Researcher: How does a binder grip a helical surface where acidic side chains sit beside greasy ones? Covering hydrocarbon is favorable, but covering a carboxylate without giving it a partner is costly. The target is a sigma factor from Clostridioides difficile, and the binder is a nanobody, numbered sequentially rather than by an antibody scheme.

Target sequence: MDKNKMLKTLVRKAQSGDELAFNDILNVLDKEIKINASIYAKYLEGIFEKDDLIAEAQAGLWKSIMNYKIEIEYVSAYFQKVIKNNILRLVNKSKTQKFTNEILVLNK

Starting nanobody: QVQLQESGGGLVQPGGSLRLSCAASGRTSVLKAMGWFRQAPGKGREFVASISRLFGSTDYTDSVKGRFTISRDNAKNTMYLQMNNLKPEDTATYYCARSLTVVRTRNEGQYAHWGQGTQVTVSS

Predicted complex (target, then binder):
Amino acid sequence: MDKNKMLKTLVRKAQSGDELAFNDILNVLDKEIKINASIYAKYLEGIFEKDDLIAEAQAGLWKSIMNYKIEIEYVSAYFQKVIKNNILRLVNKSKTQKFTNEILVLNK
Amino acid sequence: QVQLQESGGGLVQPGGSLRLSCAASGRTSVLKAMGWFRQAPGKGREFVASISRLFGSTDYTDSVKGRFTISRDNAKNTMYLQMNNLKPEDTATYYCARSLTVVRTRNEGQYAHWGQGTQVTVSS
Repeated sequence: MDKNKMLKTLVRKAQSGDELAFNDILNVLDKEIKINASIYAKYLEGIFEKDDLIAEAQAGLWKSIMNYKIEIEYVSAYFQKVIKNNILRLVNKSKTQKFTNEILVLNK
Repeated sequence: QVQLQESGGGLVQPGGSLRLSCAASGRTSVLKAMGWFRQAPGKGREFVASISRLFGSTDYTDSVKGRFTISRDNAKNTMYLQMNNLKPEDTATYYCARSLTVVRTRNEGQYAHWGQGTQVTVSS
């Protein structure tokens, strides 16, 4: 089955409250999530780990699904952008959080 | 590493109430789903309840529906299980667990981190 067509069907089910459908979406996208998390984990600073990048991508996917409009023809490509953007957002946040944590440790 | 610590167990009479707490510590995302499992002596570990941080959605095994309530306090990074109208068959060691994903599940194998457990005994 075409991955894009499969994802569209699962998105409609998830939007109607089918949590198993959302879990299926995560399984379909698992490889993309883990690849992006592995690529960007080396830029993580502070208290964050690769597992946090995976979780952030999953949460971002859920939010985008609830705001998804049927008009998006290439939903697979859209979700890949959502994955990358949410991972990068946490990487960037980690750099600010690291400096804050280091200051707090030094002041004790 | 994530560490989970249960508390709030004890001995209670049938019909009584207890509130279990699961404090999570360590470096981790608070977005992952969490759950409660229980294990009676000589039996396997069974699903009790789960909660997703996304929308606060919850799931319960049939035997506790209407009696147990799972919740989270995000500021304290703590999950709770309010247990009302306790019955002798609720006697077990209760474990909190943190899922591999942000999606709640009944599948024990989808939980990566486990607490050491807290004993709940319901006896007259």

Modeller: All structures and binding effects here are computed, not measured in a laboratory. Initially, the binder's CDR1 lies by target Asp51 and Asp52, and CDR2 by target Trp62. CDR3 touches target Gln58 and Phe22 and forms a salt bridge to target Glu19.

Researcher: What does p.Leu100Arg do in CDR3?

Modeller: Predicted affinity is higher, making this the current lead. Leucine only grazes target Gln58, whereas arginine lies against target Asp51 and forms a salt bridge with it. A long, positive side chain seems to put an underused position to work, although binder Val103 loses touch with target Phe22.

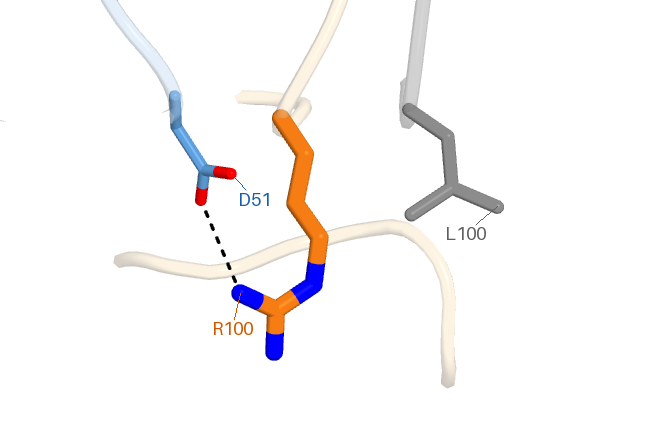
The p.Leu100Arg replacement near target Asp51, with the old side chain gray, the new one orange and target residues blue. Here and below, any dashes link polar atoms that lie close in one sampled model; the text goes by what most predictions agree on, which may be fewer bonds.

Researcher: And p.Leu54Thr+p.Phe55Ala in CDR2?

Modeller: The pair comes out behind in the prediction. Both positions still touch target Trp62, and threonine hydrogen-bonds to target Glu19. However, position 54 gives up target Ala59, and alanine cannot reach target Glu19 and Phe22 as phenylalanine does. The new bond probably fails to repay the lost packing.

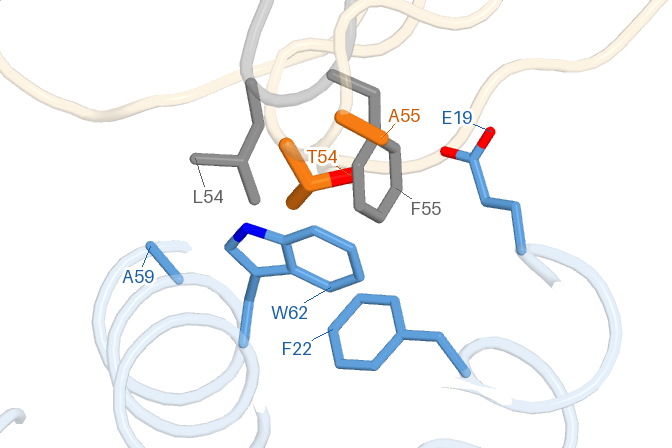
The p.Leu54Thr+p.Phe55Ala replacements with target Glu19, Phe22, Ala59 and Trp62.

Researcher: What about p.Phe55Trp+p.Val102Glu?

Modeller: Predicted affinity is much lower. In the current lead, Phe55 rests against target Glu19, Phe22 and Trp62, and CDR3's Val102 against target Ala55 and Gln58. The variant has no reliable placement, so crowding by tryptophan or an extra negative charge on an acidic surface are only possible explanations.

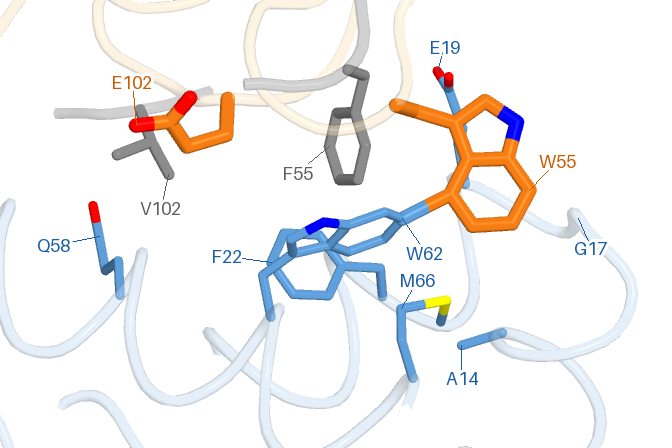
The p.Phe55Trp+p.Val102Glu replacements near target Glu19, Phe22, Gln58 and Trp62.

Researcher: How does p.Val102Leu+p.Arg104Lys fare in CDR3?

Modeller: It is predicted to destabilize the complex severely. Val102 normally adds a backbone hydrogen bond to target Gln58, while Arg104 pairs with target Glu19. The replacements preserve hydrophobicity and charge but alter shape, which may matter here. Without a trustworthy bound structure, neither can be singled out.

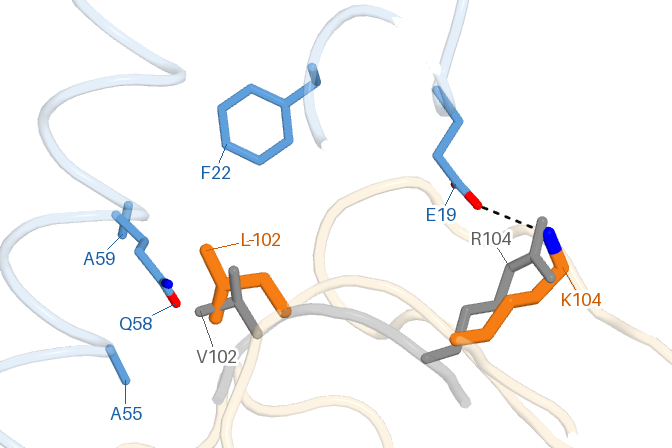
The p.Val102Leu+p.Arg104Lys replacements near target Glu19, Ala55 and Gln58.

Researcher: What happens with p.Lys32Arg+p.Val103Leu?

Modeller: The modelled interaction gets much stronger, and this becomes the current lead. In CDR1, lysine's salt bridge is to target Asp52, but arginine's broad guanidinium group engages target Glu49, Asp51 and Asp52 together. In CDR3, position 103 trades target Asn23 for the greasier Leu26. Binder Arg98 also gains a salt bridge to target Asp52, and binder Val30 shifts from target Ala55 to Leu90. Either replacement could contribute.

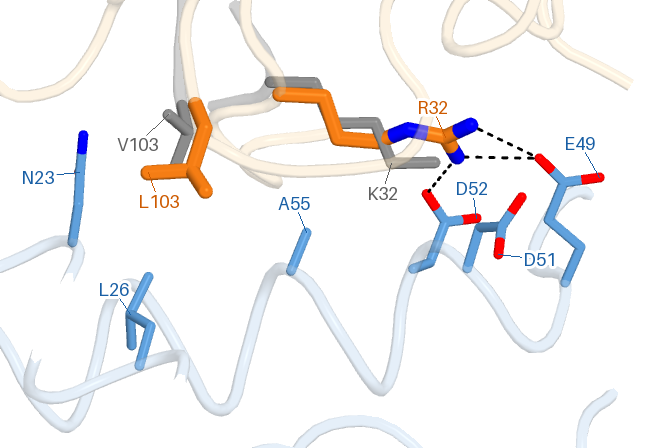
The p.Lys32Arg+p.Val103Leu replacements with target Asn23, Leu26, Glu49, Asp51 and Asp52.

Researcher: What is the effect of p.Arg53Thr+p.His113Asn?

Modeller: It falls far behind in the prediction. Neither residue at CDR2 position 53 holds a steady target contact. In CDR3, asparagine drops histidine's hydrogen bond to target Glu49, and elsewhere binder Leu54 leaves target Ala59. These losses may contribute, though they hardly explain so large a decline.

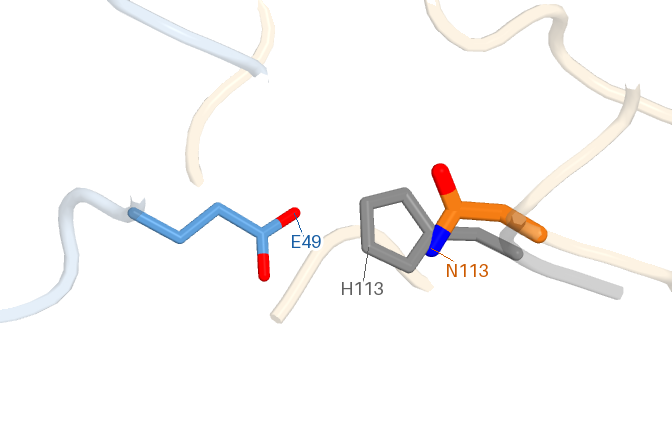
The p.His113Asn replacement near target Glu49.

Researcher: And p.Arg98Ser, in CDR3?

Modeller: Predicted affinity is sharply lower. Short, neutral serine cannot replace the salt bridge to target Asp52. The binder shifts, with its Ser29 losing a hydrogen bond to target Lys93 and its Val30 leaving target Asp52 and Leu90. As the only replacement, it suggests that Arg98 helps hold the binder in position.

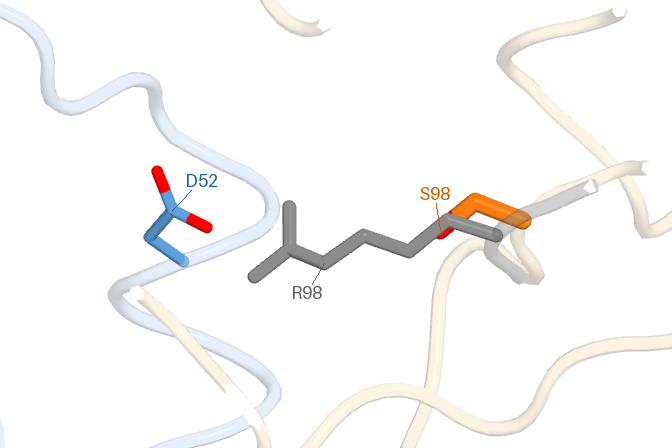
The p.Arg98Ser replacement near target Asp52.

Researcher: How about p.Leu54Ile+p.Arg104Ile?

Modeller: The modelled interaction gets weaker. Ile54 retains leucine's contacts with target Ala59 and Trp62, but Ile104 has no lasting partner, and the binder shifts, rearranging its CDR1 contacts. Losing the salt bridge to target Glu19 is a plausible cause, although this step does not isolate it.

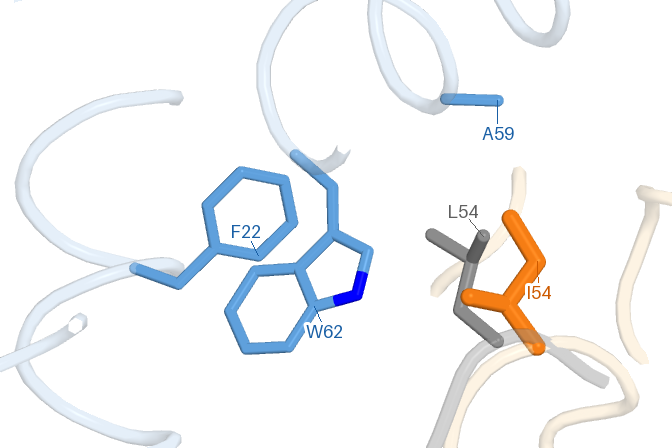
The p.Leu54Ile replacement with target Phe22, Ala59 and Trp62.

Researcher: What does p.Thr101Gly do in CDR3?

Modeller: It is predicted to destabilize the complex. Threonine rests against target Gln58, while glycine only brushes that residue and target Ala55. Binder Leu103 gains target Phe22, but apparently this does not offset the missing side chain or glycine's extra flexibility.

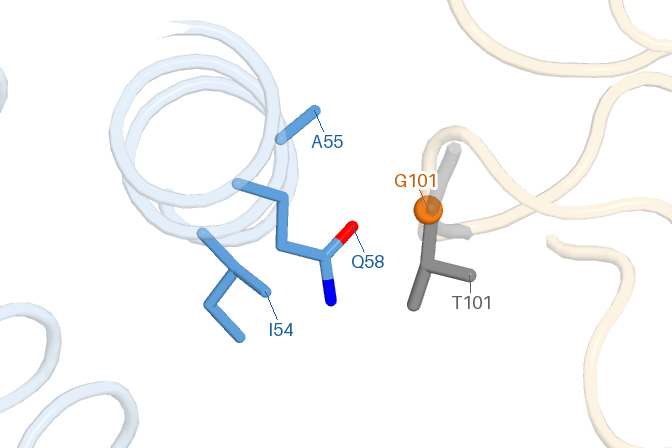
The p.Thr101Gly replacement with target Ile54, Ala55 and Gln58.

Researcher: What comes of p.Leu54Gln+p.Phe55Lys?

Modeller: Predicted affinity is far lower. The original side chains cover target Ala59, Phe22 and Trp62, a nonpolar patch that plausibly suits an amide and a charged amine poorly. The variant's position is too uncertain to describe new contacts.

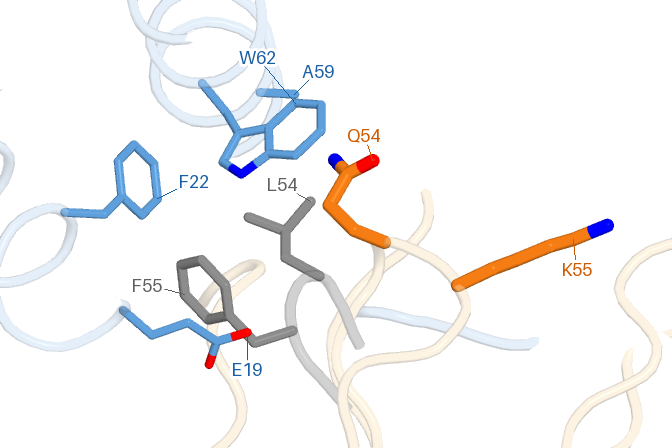
The p.Leu54Gln+p.Phe55Lys replacements near target Glu19, Phe22, Ala59 and Trp62.

Researcher: And p.Phe55Arg+p.Arg100His?

Modeller: This comes out far behind in the prediction, with no dependable binding arrangement. It puts a charge where phenylalanine meets the target's aromatic rings. It also swaps the arginine paired with target Asp51 for a shorter, mostly neutral residue. Either could be responsible.

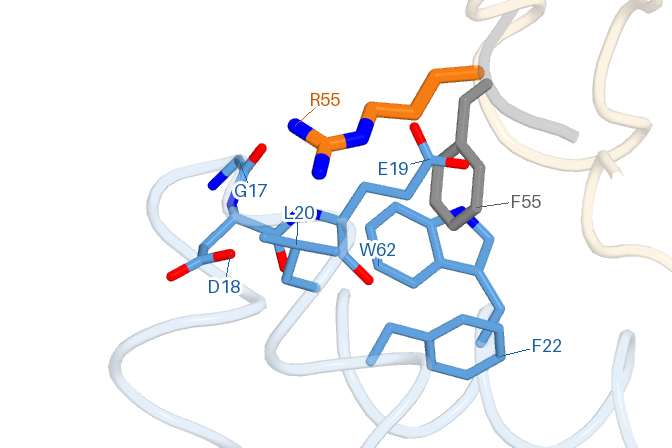
The p.Phe55Arg replacement near target Glu19, Phe22 and Trp62, with the variant laid onto the earlier design's pose.

Researcher: What follows from p.Arg32Val+p.Phe55His?

Modeller: The modelled interaction gets much weaker. Valine merely skims target Ala55, abandoning the salt bridges to target Glu49, Asp51 and Asp52. Histidine keeps target Glu19 and Trp62 but loses Phe22. Both the charged and the nonpolar contacts thin out, so the cost may be shared.

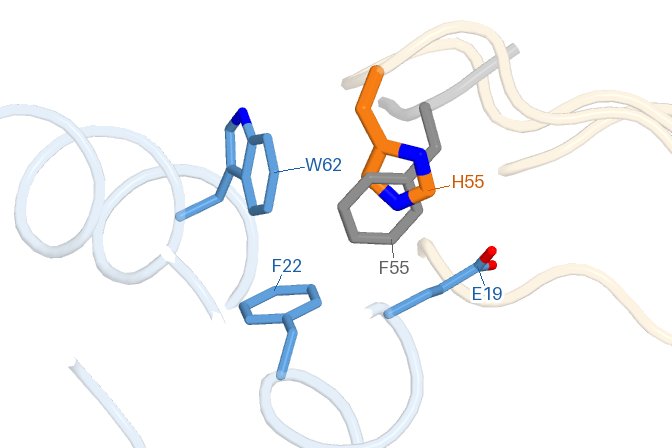
The p.Phe55His replacement with target Glu19, Phe22 and Trp62.

Researcher: What about p.Phe55Leu+p.Thr101Gly?

Modeller: The combination is predicted to stabilize the complex and becomes the current lead. Leucine keeps phenylalanine's contacts with target Glu19, Phe22 and Trp62, glycine has little hold on target Gln58, and binder Leu103 gains target Glu19 and Phe22. Since Gly101 alone is unfavorable on the same parent, Leu55 makes the difference in this setting. Its smaller, still hydrophobic side chain may let the loops settle more closely.

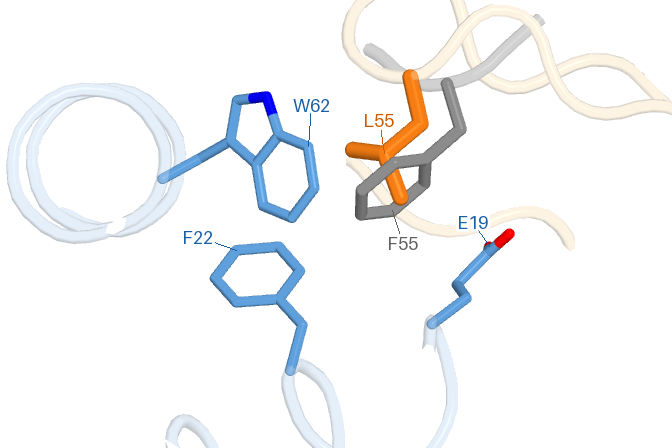
The p.Phe55Leu replacement with target Glu19, Phe22 and Trp62.

Researcher: How does p.Arg32Tyr compare?

Modeller: Predicted affinity is much lower. Tyrosine still touches target Ala55 and hydrogen-bonds to target Asp52 and the backbone of Asp51 and Asp52, but arginine's salt bridges vanish. Neutral hydrogen bonds appear to be a poor substitute for positive charge in this acidic cluster.

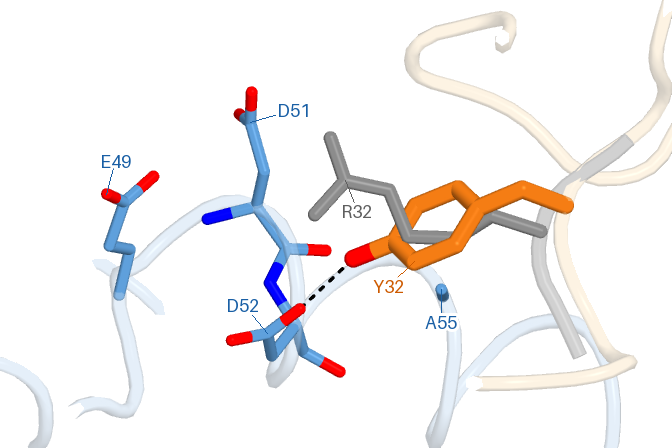
The p.Arg32Tyr replacement with target Glu49, Asp51, Asp52 and Ala55.

Researcher: And p.Leu55Asn+p.Ser57Val in CDR2?

Modeller: They are predicted to destabilize the complex greatly. Asparagine retains only target Trp62, and valine lacks the hydroxyl that serine offers target Glu19. Farther away, the salt bridges from binder Arg32 to target Asp51 and binder Arg98 to target Asp52 break. Polar and nonpolar groups seem mismatched at both positions, despite a new bridge from binder Arg53 to target Glu56.

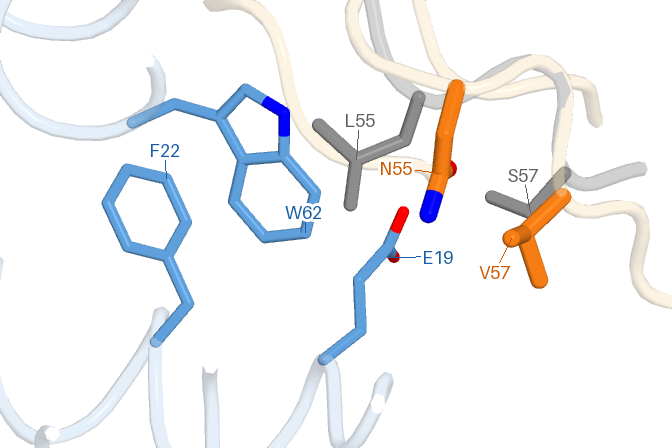
The p.Leu55Asn+p.Ser57Val replacements with target Glu19, Phe22 and Trp62.

Researcher: What does p.Leu31Tyr do in CDR1?

Modeller: Predicted affinity is essentially unchanged, so the current lead stays. Leucine has no consistent partner here, while tyrosine reaches target Glu56, Ala59 and Lys63, hydrogen-bonding to the lysine. Meanwhile, binder Ser29 loses target Lys93, and binder Val30 loses target Phe48 and Asp52. The gains and losses may simply cancel.

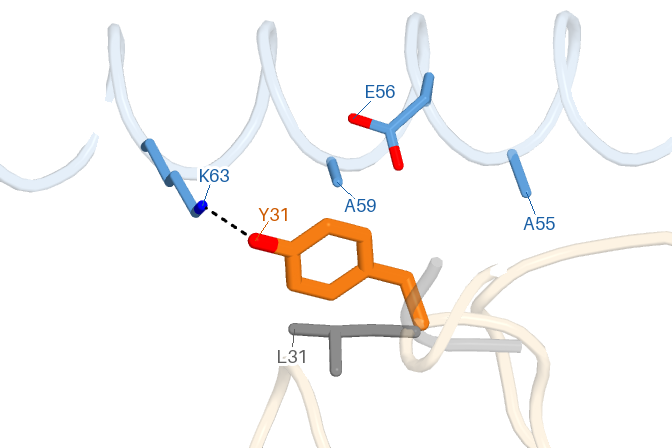
The p.Leu31Tyr replacement with target Ala55, Glu56, Ala59 and Lys63.

Researcher: How does p.Arg27Gln+p.Leu54Asn fare?

Modeller: The modelled interaction weakens considerably. In CDR1, glutamine settles against target Ile47 and Phe48, where arginine has only a glancing contact with Ile47. Asparagine keeps target Ala59 and Trp62, but its polar amide probably suits them less than leucine does. Binder Arg32 also loses its bridge to target Asp51. The replacements' separate effects remain unknown.

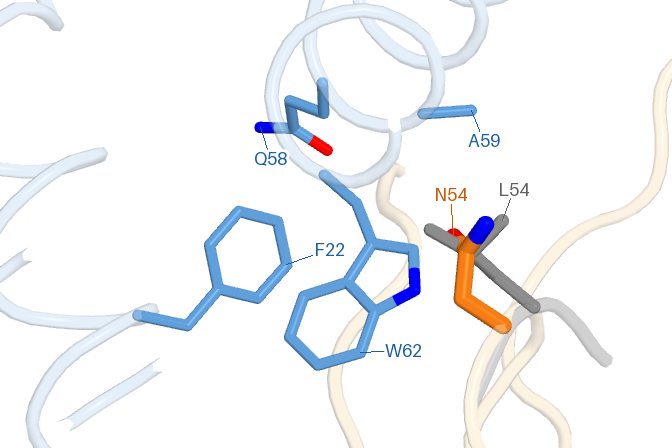
The p.Leu54Asn replacement with target Phe22, Gln58, Ala59 and Trp62.

Researcher: What does p.Arg53Thr+p.His113Asn do on the current lead?

Modeller: It comes out about level in the prediction and is not carried forward. Position 53 again lacks a stable contact, and position 113 again loses its hydrogen bond to target Glu49. This time binder Leu31 gains target Ala55, Glu56 and Ala59, perhaps compensating, while other CDR1 contacts loosen. The contrast with the earlier large loss suggests that the pair's cost depends on the surrounding sequence.

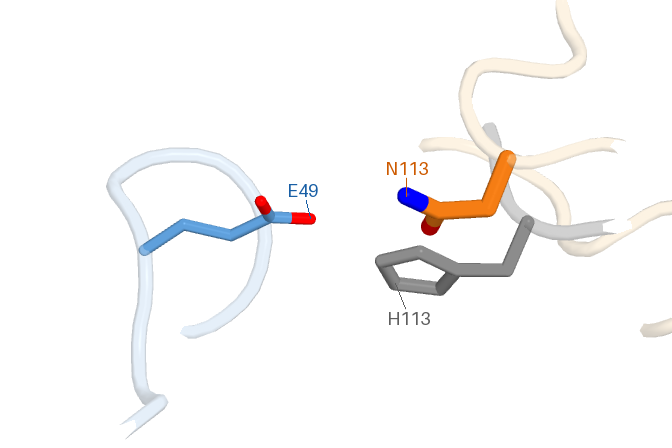
The p.His113Asn replacement near target Glu49.

Researcher: Which design is best overall?

Modeller: The one carrying p.Lys32Arg+p.Phe55Leu+p.Leu100Arg+p.Thr101Gly+p.Val103Leu. Its predicted affinity is far higher than the starting nanobody's, and its interface is modelled with confidence.

Final nanobody: QVQLQESGGGLVQPGGSLRLSCAASGRTSVLRAMGWFRQAPGKGREFVASISRLLGSTDYTDSVKGRFTISRDNAKNTMYLQMNNLKPEDTATYYCARSRGVLRTRNEGQYAHWGQGTQVTVSS

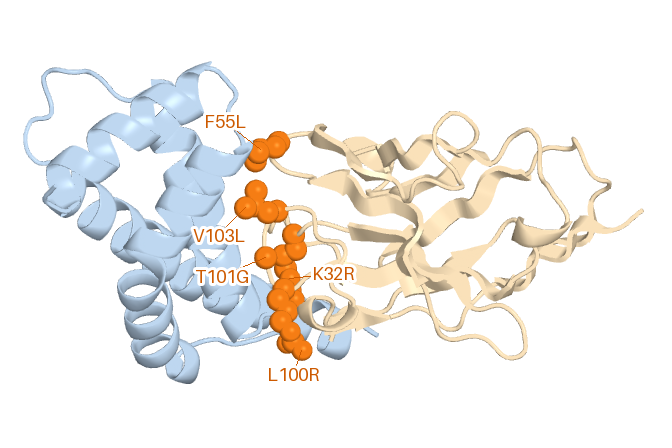
The whole final complex, with the target pale blue, the binder pale orange and side chains that differ from the start as orange spheres.

Researcher: So what does this target want from a binder?

Modeller: The predictions favor arginines at binder positions 32, 98 and 100, facing the target's Glu49, Asp51 and Asp52 cluster. Single replacements support each of them. At the target's nonpolar patch, the favored design uses leucines: 54 against Ala59 and Trp62, 55 against Phe22 and Trp62, and 103 against Phe22 and Leu26. Binder Val102 fits against target Ala55 and Gln58, while binder Ser57 and Arg104 supply polar partners for target Glu19.

The predictions argue against removing charge at 32 or 98. They also disfavor polar, charged, tiny or bulkier side chains at 55, polar ones at 54, and changes at 102 or 104, although that evidence comes from paired replacements. Gly101 is favored only in company with Leu55, and extra contacts at 31 bring no predicted gain.